A phenylalanine at the end of a helix sits amid a nonpolar patch fringed with lysines on the target, a putative PIN-family toxin from a bacterial toxin-antitoxin system.

Target sequence: MKVVIDTNVIISAALGSQTCSEVILIAIKNAQIIEPNIVSVELSRFCEKLERKQQSDDKIKKIKNFFAVFLSFCVLKNPKKILNLSTDKPDNLFLSLSLEENAVYVTGDKNALAFAKENKIKATSPVDFMKKNN

Starting antibody Fv: VH: EVQLVESGGGLVQPGGSLRLSCAASGFDFESPVSHWVRQAPGKGLEWVGWIVELFKLTDYADSVKGRFTISADTSKNTAYLQMNSLRAEDTAVYYCARQYWQLRYWGQGTLVTVSS VL: DIQMTQSPSSLSASVGDRVTITCRASQDIVNQLAWYQQKPGKAPKLLIYSADKRPSGVPSRFSGSGSGTDFTLTISSLQPEDFATYYCQQRQNKRGTFGQGTKVEIK

Backbone model:
Amino acid sequence: MKVVIDTNVIISAALGSQTCSEVILIAIKNAQIIEPNIVSVELSRFCEKLERKQQSDDKIKKIKNFFAVFLSFCVLKNPKKILNLSTDKPDNLFLSLSLEENAVYVTGDKNALAFAKENKIKATSPVDFMKKNN
Amino acid sequence: EVQLVESGGGLVQPGGSLRLSCAASGFDFESPVSHWVRQAPGKGLEWVGWIVELFKLTDYADSVKGRFTISADTSKNTAYLQMNSLRAEDTAVYYCARQYWQLRYWGQGTLVTVSS
Amino acid sequence: DIQMTQSPSSLSASVGDRVTITCRASQDIVNQLAWYQQKPGKAPKLLIYSADKRPSGVPSRFSGSGSGTDFTLTISSLQPEDFATYYCQQRQNKRGTFGQGTKVEIK
């Protein structure tokens, strides 16, 4: 099974979401996790945001460790062709990679889920992922 | 300096048990991914299993599943391999390795001999 | 599970020779392949990761190529310290299956 995981699912897991954490654990054990290279940039930007909000250094270190461990299990690759669907559509890189790899896109973004359905891209929410794979 | 040191190898009879340790030093990360890899005399490398300490998640090769258990003590920066119901085919040098993106860090190995 | 088949199982070569070792996966592993060098009595040493990437400290004479199911390790000019056994490892499904190894011997 191949999956592409939305950055927000990874962030939610690192912040303590039980459902998103369980998705990450199942994916690490049972799936090939494929991510576009920008995922590391987005995770770094989130860490910078926490630093600007003066979160504790210990909390930021734990979140950075979570991201580093997750990324060590990922296949980092960009899609060869990016879908030119709309500049306003979320996550064109993630969706394009999901289609190219015949992977399931895991996201809680209802707009992205609807867009994936319209374009016959396999997609699921974290909750529905858990129903299928628990 | 990054170091991994295996210990606990030795001679054990078939059906016996043995616990291996892999002590790590020189790492900045609290919860690395630890692997066990074995090599029977004159044979190739065989992946045994891994633990993701941060998540308490493990996986095992089919050849050892149900008999071997990987655990970790993050306060001691040490991973463990508990081997039960040992068989002659488990005779090997057992390496621990730490995944920091790739399996770059390896211990020196510890020999386990299963013989009557 | 993913099987890894190396070829050849052994070879003889002289210093200065170009050596090529192949590895085939039983299914698509994208670029999730590593190469290791092992000398007798020593732990394996990482040579190549992600099919074609060389970690710092590995000589430039070692190169990797391939994607999908077919992969190659090349030593462009064999040196005396390169006589060893070489293993490929798939990392696609996290279980880290190894090939059976290729022994490179002095001619």

All structures and binding outcomes here are computed predictions, not measurements. Antibody residues are marked HC (heavy chain) or LC (light chain) and numbered sequentially along each chain; unmarked residues are the target's. Each variant is built on the template, the best design so far.

## Variant 1

Q: Would the HC Leu54Tyr, HC Phe55Lys variant outcompete the template?

A: No, it is predicted to lose. Both original CDR-H2 residues lie against Phe66 and Val69, and HC Phe55 also reaches Leu25 and Ile28. The variant cannot be placed reliably, but this greasy surface probably disfavors polar replacements.

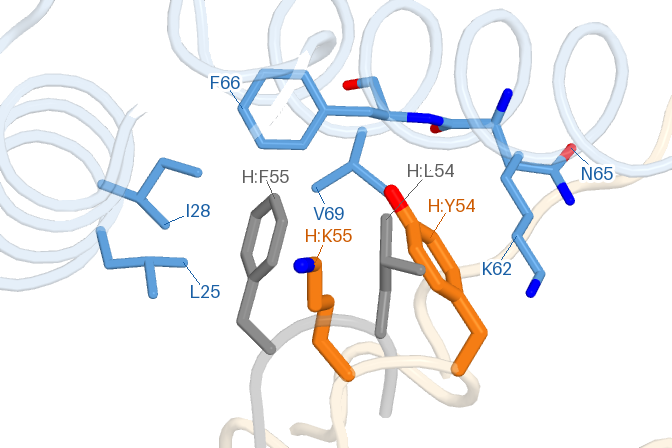
HC Leu54Tyr and HC Phe55Lys (old side chains gray, new orange) near target Leu25, Phe66 and Val69 (blue). In every panel, a dashed line is a polar contact in that particular model; some don't hold up in repeat predictions, and the text doesn't count them.

## Variant 2

Q: Will the target be bound less tightly after HC Gln99Tyr, LC Val30Gln and LC Gln32His?

A: Yes, weaker binding is predicted. Originally, HC Gln99 hydrogen-bonds to the Ser72 backbone, LC Gln32 rests on Val75, and LC Val30 grazes Gln32, Lys77 and Glu101. No dependable pose emerges, leaving the cause unclear.

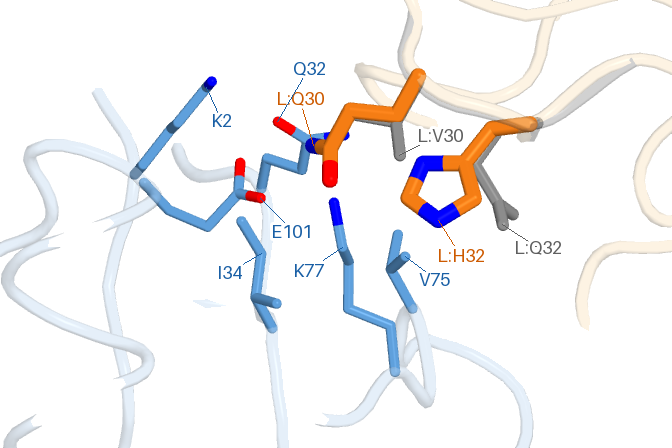
LC Val30Gln and LC Gln32His, overlaid on the earlier pose, near target Gln32, Val75 and Lys77.

## Variant 3

Q: What is the net effect on binding of HC Val52Ala and HC Leu54Val?

A: A predicted gain, and both are kept. The smaller side chains preserve their contacts, HC Ala52 with Phe73 and HC Val54 with Phe66 and Val69. HC Phe55 now also reaches Phe70 and Phe73, suggesting that trimming its neighbors lets the ring settle deeper.

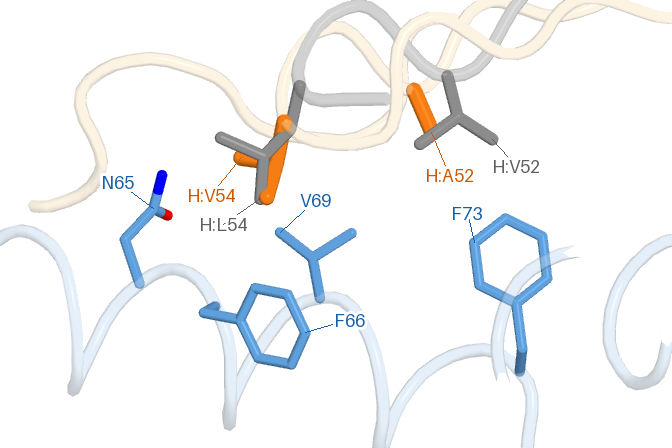
HC Val52Ala and HC Leu54Val with target Phe66, Val69 and Phe73.

## Variant 4

Q: Would the HC Tyr100Val, HC Trp101Leu variant outcompete the template?

A: Yes, it is expected to, and it becomes the template. In CDR-H3, HC Val100 brushes Ser72, where tyrosine had no lasting contact. HC Leu101 retains tryptophan's packing against Leu71 and adds a backbone hydrogen bond to Ser72. Less bulk may let the loop approach more closely.

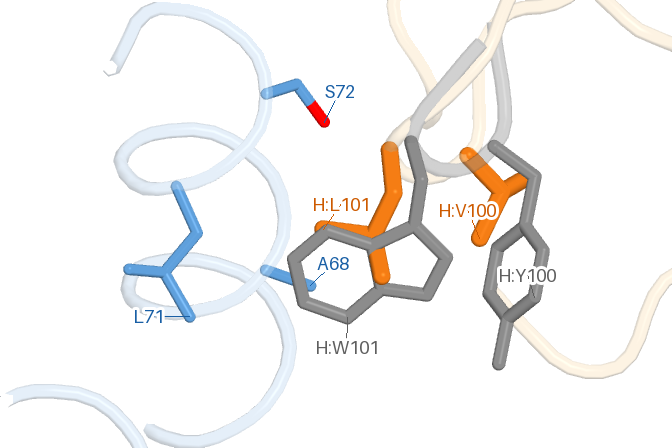
HC Tyr100Val and HC Trp101Leu with target Leu71 and Ser72.

## Variant 5

Q: Will the target be bound less tightly after HC Pro32His?

A: No, more tightly in the prediction, so the mutation stays. Proline made no stable contact, and histidine only skims Val69. HC Asp28 gains a salt bridge to Lys61 and HC Val54 shifts from Phe66 to Asn65, while some packing on Ala68 and Ser72 disappears. Replacing proline may help indirectly by letting CDR-H1 rearrange.

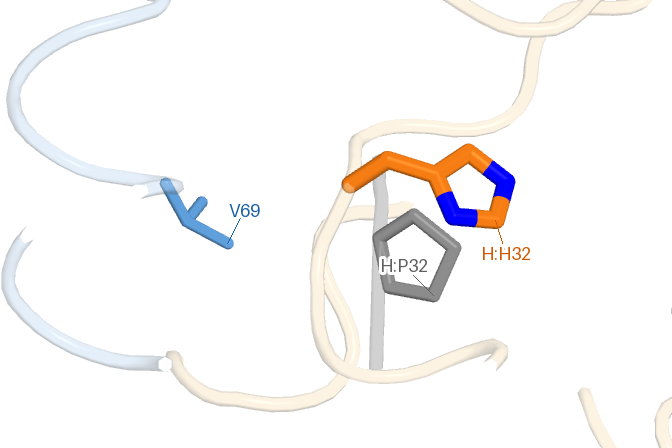
HC Pro32His beside target Val69.

## Variant 6

Q: What is the net effect of HC Phe55Tyr and HC Leu57Lys?

A: A large predicted loss in binding. In the template, HC Phe55 nestles among Leu25, Ile28, Phe66, Val69, Phe70 and Phe73, while HC Leu57 covers Leu25, Ile28 and Lys29. The variant's placement is uncertain; burying a hydroxyl or bringing positive charge near Lys29 could each be costly.

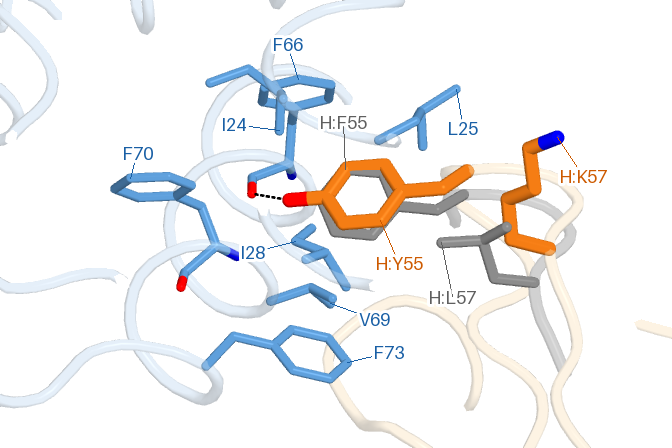
HC Phe55Tyr and HC Leu57Lys with target Leu25, Ile28 and Phe70.

## Variant 7

Q: Would the LC Arg91Met, LC Lys94Thr variant outcompete the template?

A: No, it is expected to lose. LC Arg91 hydrogen-bonds to the backbone of Ser72, and LC Lys94 to that of Ala27, Ile28 and Ala31. The replacements keep only the packing on Phe73. Despite new heavy-chain bonds elsewhere, CDR-L3 seems to benefit from long donors that reach backbone carbonyls.

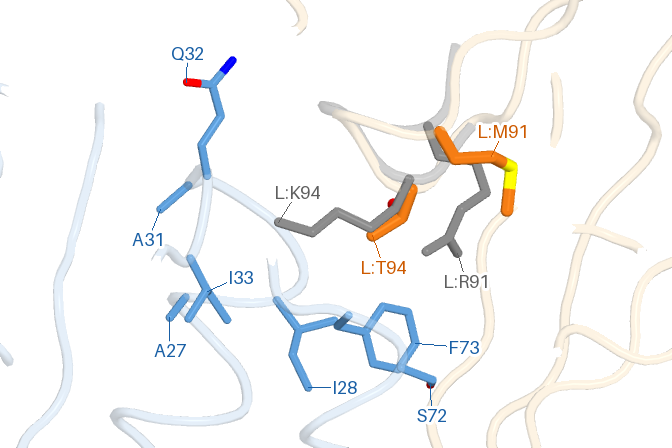
LC Arg91Met and LC Lys94Thr with target Ala31, Ser72 and Phe73.

## Variant 8

Q: Will the target be bound less tightly after HC Gln99Leu and LC Asp28Glu?

A: No, about equally tightly as modelled, and the template stands. HC Leu99 trades a hydrogen bond to the Ser72 backbone for packing on that residue, perhaps an even exchange. Neither acid at LC position 28 holds a steady contact here.

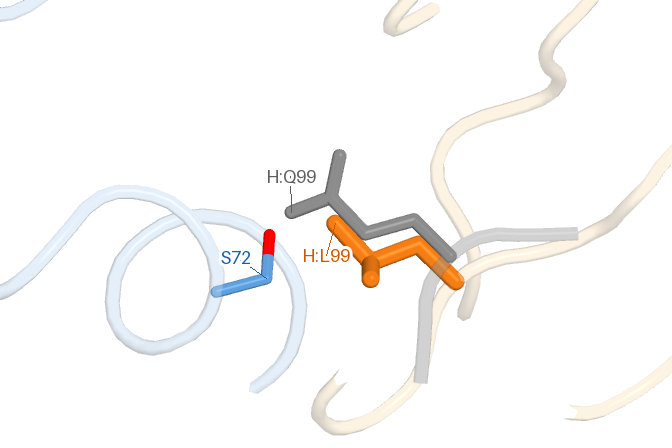
HC Gln99Leu beside target Ser72.

## Variant 9

Q: What is the net effect of HC Asp28Asn and HC Phe55Trp?

A: A large loss in computed binding. HC Asn28 forfeits the Lys61 salt bridge. Tryptophan keeps phenylalanine's partners and adds Ile24, but HC Ala52 leaves Phe73 and HC Leu57 leaves Leu25. The bigger ring may wedge its neighbors away.

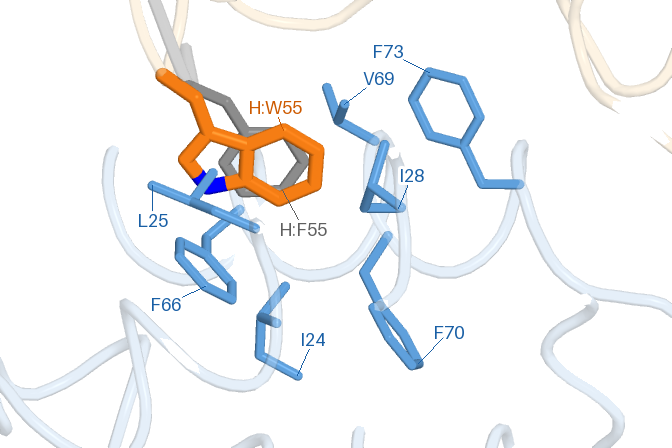
HC Phe55Trp with target Ile24, Leu25 and Phe73.

## Variant 10

Q: Would the HC Ser31Gly, LC Gln92Arg variant outcompete the template?

A: Plausibly not; the predictions are evenly matched, so neither mutation is kept. HC Gly31, like serine, only grazes Asn65, Ala68 and Val69. LC Arg92 stays against Gln32 and adds a hydrogen bond to it, possibly offset by repulsion from Lys2.

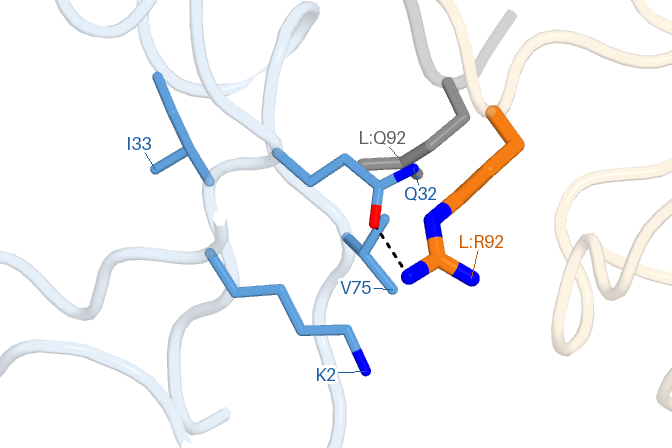
LC Gln92Arg with target Lys2 and Gln32.

## Variant 11

Q: Will the target be bound less tightly after LC Gln32Gly, LC Gln92Ala and LC Gly96Tyr?

A: No, tighter binding is predicted, and all three carry forward. LC Gly32 mostly releases Val75, LC Ala92 still meets Gln32, and LC Tyr96 newly brushes Ser72 and Phe73. Hydrogen bonds form from HC Asp28 to Asn65 and from the HC Thr58 backbone to Lys29, while LC Lys94 loses its bond to Ile28. The interface may resettle, but no single mutation can be credited.

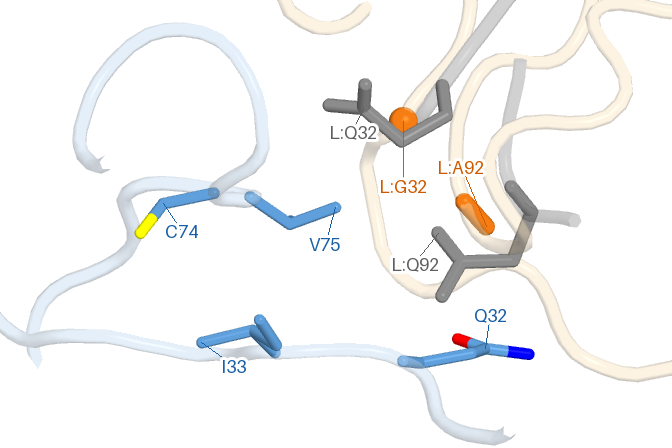
LC Gln32Gly and LC Gln92Ala with target Gln32 and Val75.

## Variant 12

Q: What is the net effect of HC Asp28Tyr?

A: Essentially none on predicted binding, so aspartate stays. Tyrosine gives up the Lys61 salt bridge and Asn65 hydrogen bond for a glancing contact with Lys61, suggesting those bonds contribute little.

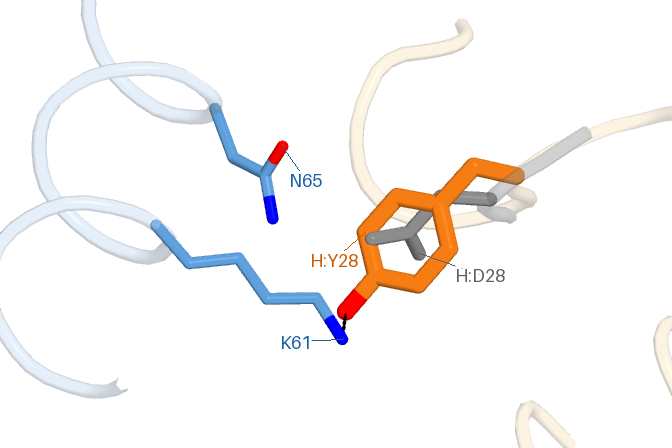
HC Asp28Tyr with target Lys61 and Asn65.

## Variant 13

Q: Would the HC Leu57Ile, LC Arg91Glu, LC Asn93Val variant outcompete the template?

A: Plausibly not; they are modelled about level, and the template remains. HC Ile57 keeps Ile28 and swaps Lys29 for Leu25. LC Glu91 loses arginine's bonds to the Ser72 and Cys74 backbones, while LC Val93 firms up a faint contact with Gln32. Added packing may compensate for lost bonds.

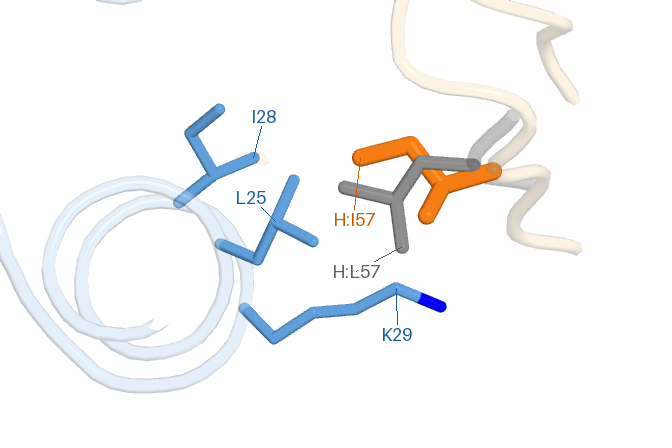
HC Leu57Ile with target Leu25, Ile28 and Lys29.

## Variant 14

Q: Will the target be bound less tightly after HC Asp28Tyr and HC Asp59Glu?

A: No, predicted binding is about equal, and neither is adopted. This time HC Tyr28 replaces aspartate's bonds by hydrogen-bonding to Lys61 and lying against it and Asn65. HC Glu59, still acidic, preserves the Lys29 salt bridge.

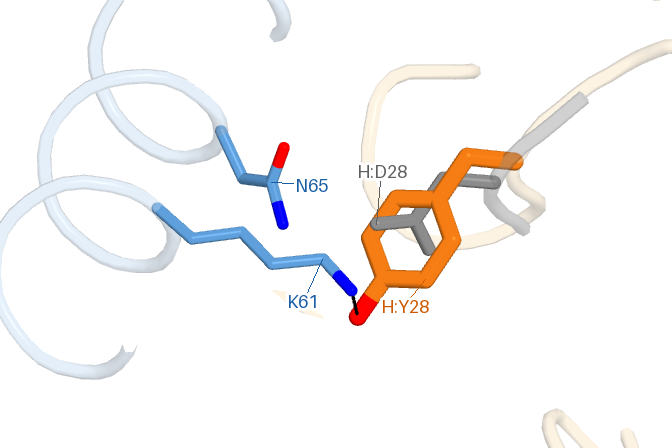
HC Asp28Tyr near target Lys61 and Asn65.

## Variant 15

Q: What is the net effect of LC Ile29Tyr?

A: A predicted loss in binding. Isoleucine only grazes Gln32, and tyrosine finds no steady partner. Yet HC Trp50, HC Thr58 and HC Leu101 lose contacts with Ile28, Lys29 and Leu71, respectively. Extra bulk may distort CDR-L1 and shift the antibody.

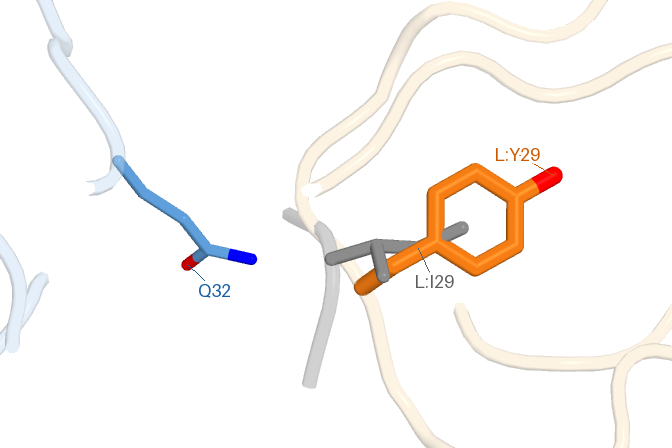
LC Ile29Tyr near target Gln32.

## Variant 16

Q: Would the HC Ser31Leu, HC Phe55Pro, LC Val30Leu variant outcompete the template?

A: No, it is predicted to lose heavily. HC Leu31 gains packing on Asn65, but HC Pro55 no longer reaches Ile28, Phe70 or Phe73, and LC Leu30 drops Lys77 and Glu101. An underfilled hydrophobic patch probably contributes.

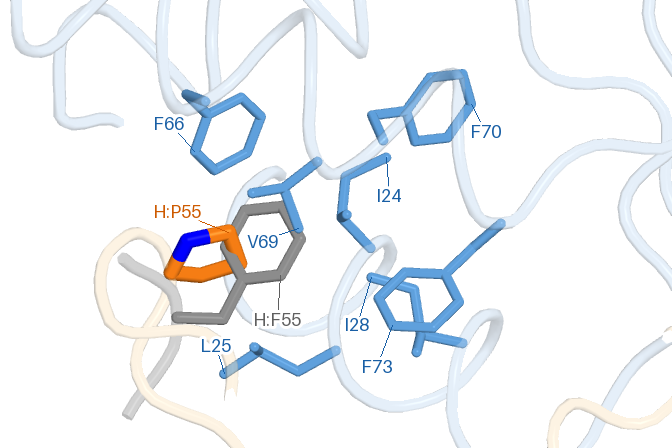
HC Phe55Pro with target Ile28, Phe70 and Phe73.

## What the target wants

The best design is variant 11, predicted to bind far better than the start. It carries HC Pro32His, Val52Ala, Leu54Val, Tyr100Val and Trp101Leu, plus LC Gln32Gly, Gln92Ala and Gly96Tyr.

Final sequence: VH: EVQLVESGGGLVQPGGSLRLSCAASGFDFESHVSHWVRQAPGKGLEWVGWIAEVFKLTDYADSVKGRFTISADTSKNTAYLQMNSLRAEDTAVYYCARQVLQLRYWGQGTLVTVSS VL: DIQMTQSPSSLSASVGDRVTITCRASQDIVNGLAWYQQKPGKAPKLLIYSADKRPSGVPSRFSGSGSGTDFTLTISSLQPEDFATYYCQQRANKRYTFGQGTKVEIK

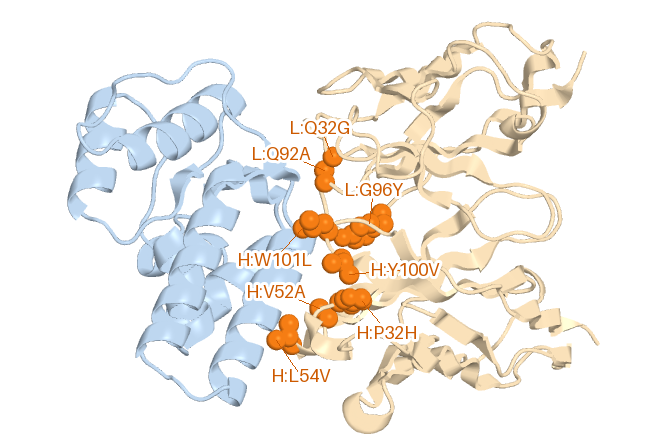
The final complex, target pale blue and antibody pale orange, with mutated side chains as orange spheres.

The predictions favor HC Phe55 in the hydrophobic patch around Ile28, Phe70 and Phe73, flanked by small HC Ala52 and HC Val54 and an aliphatic residue at HC position 57. They also favor a slimmer CDR-H3, with HC Leu101 at Leu71 and Ser72. LC Lys94 and LC Arg91 bond to the target's backbone, though the arginine is replaceable in one combination. Either acid at HC position 59 pairs with Lys29, while the Lys61 salt bridge appears optional.

The predictions discourage tyrosine at LC position 29, removing both of those CDR-L3 donors together, and replacing HC Phe55. Every variant with a charged, hydroxylated, larger or smaller residue in its place fares worse, although each also carries other mutations.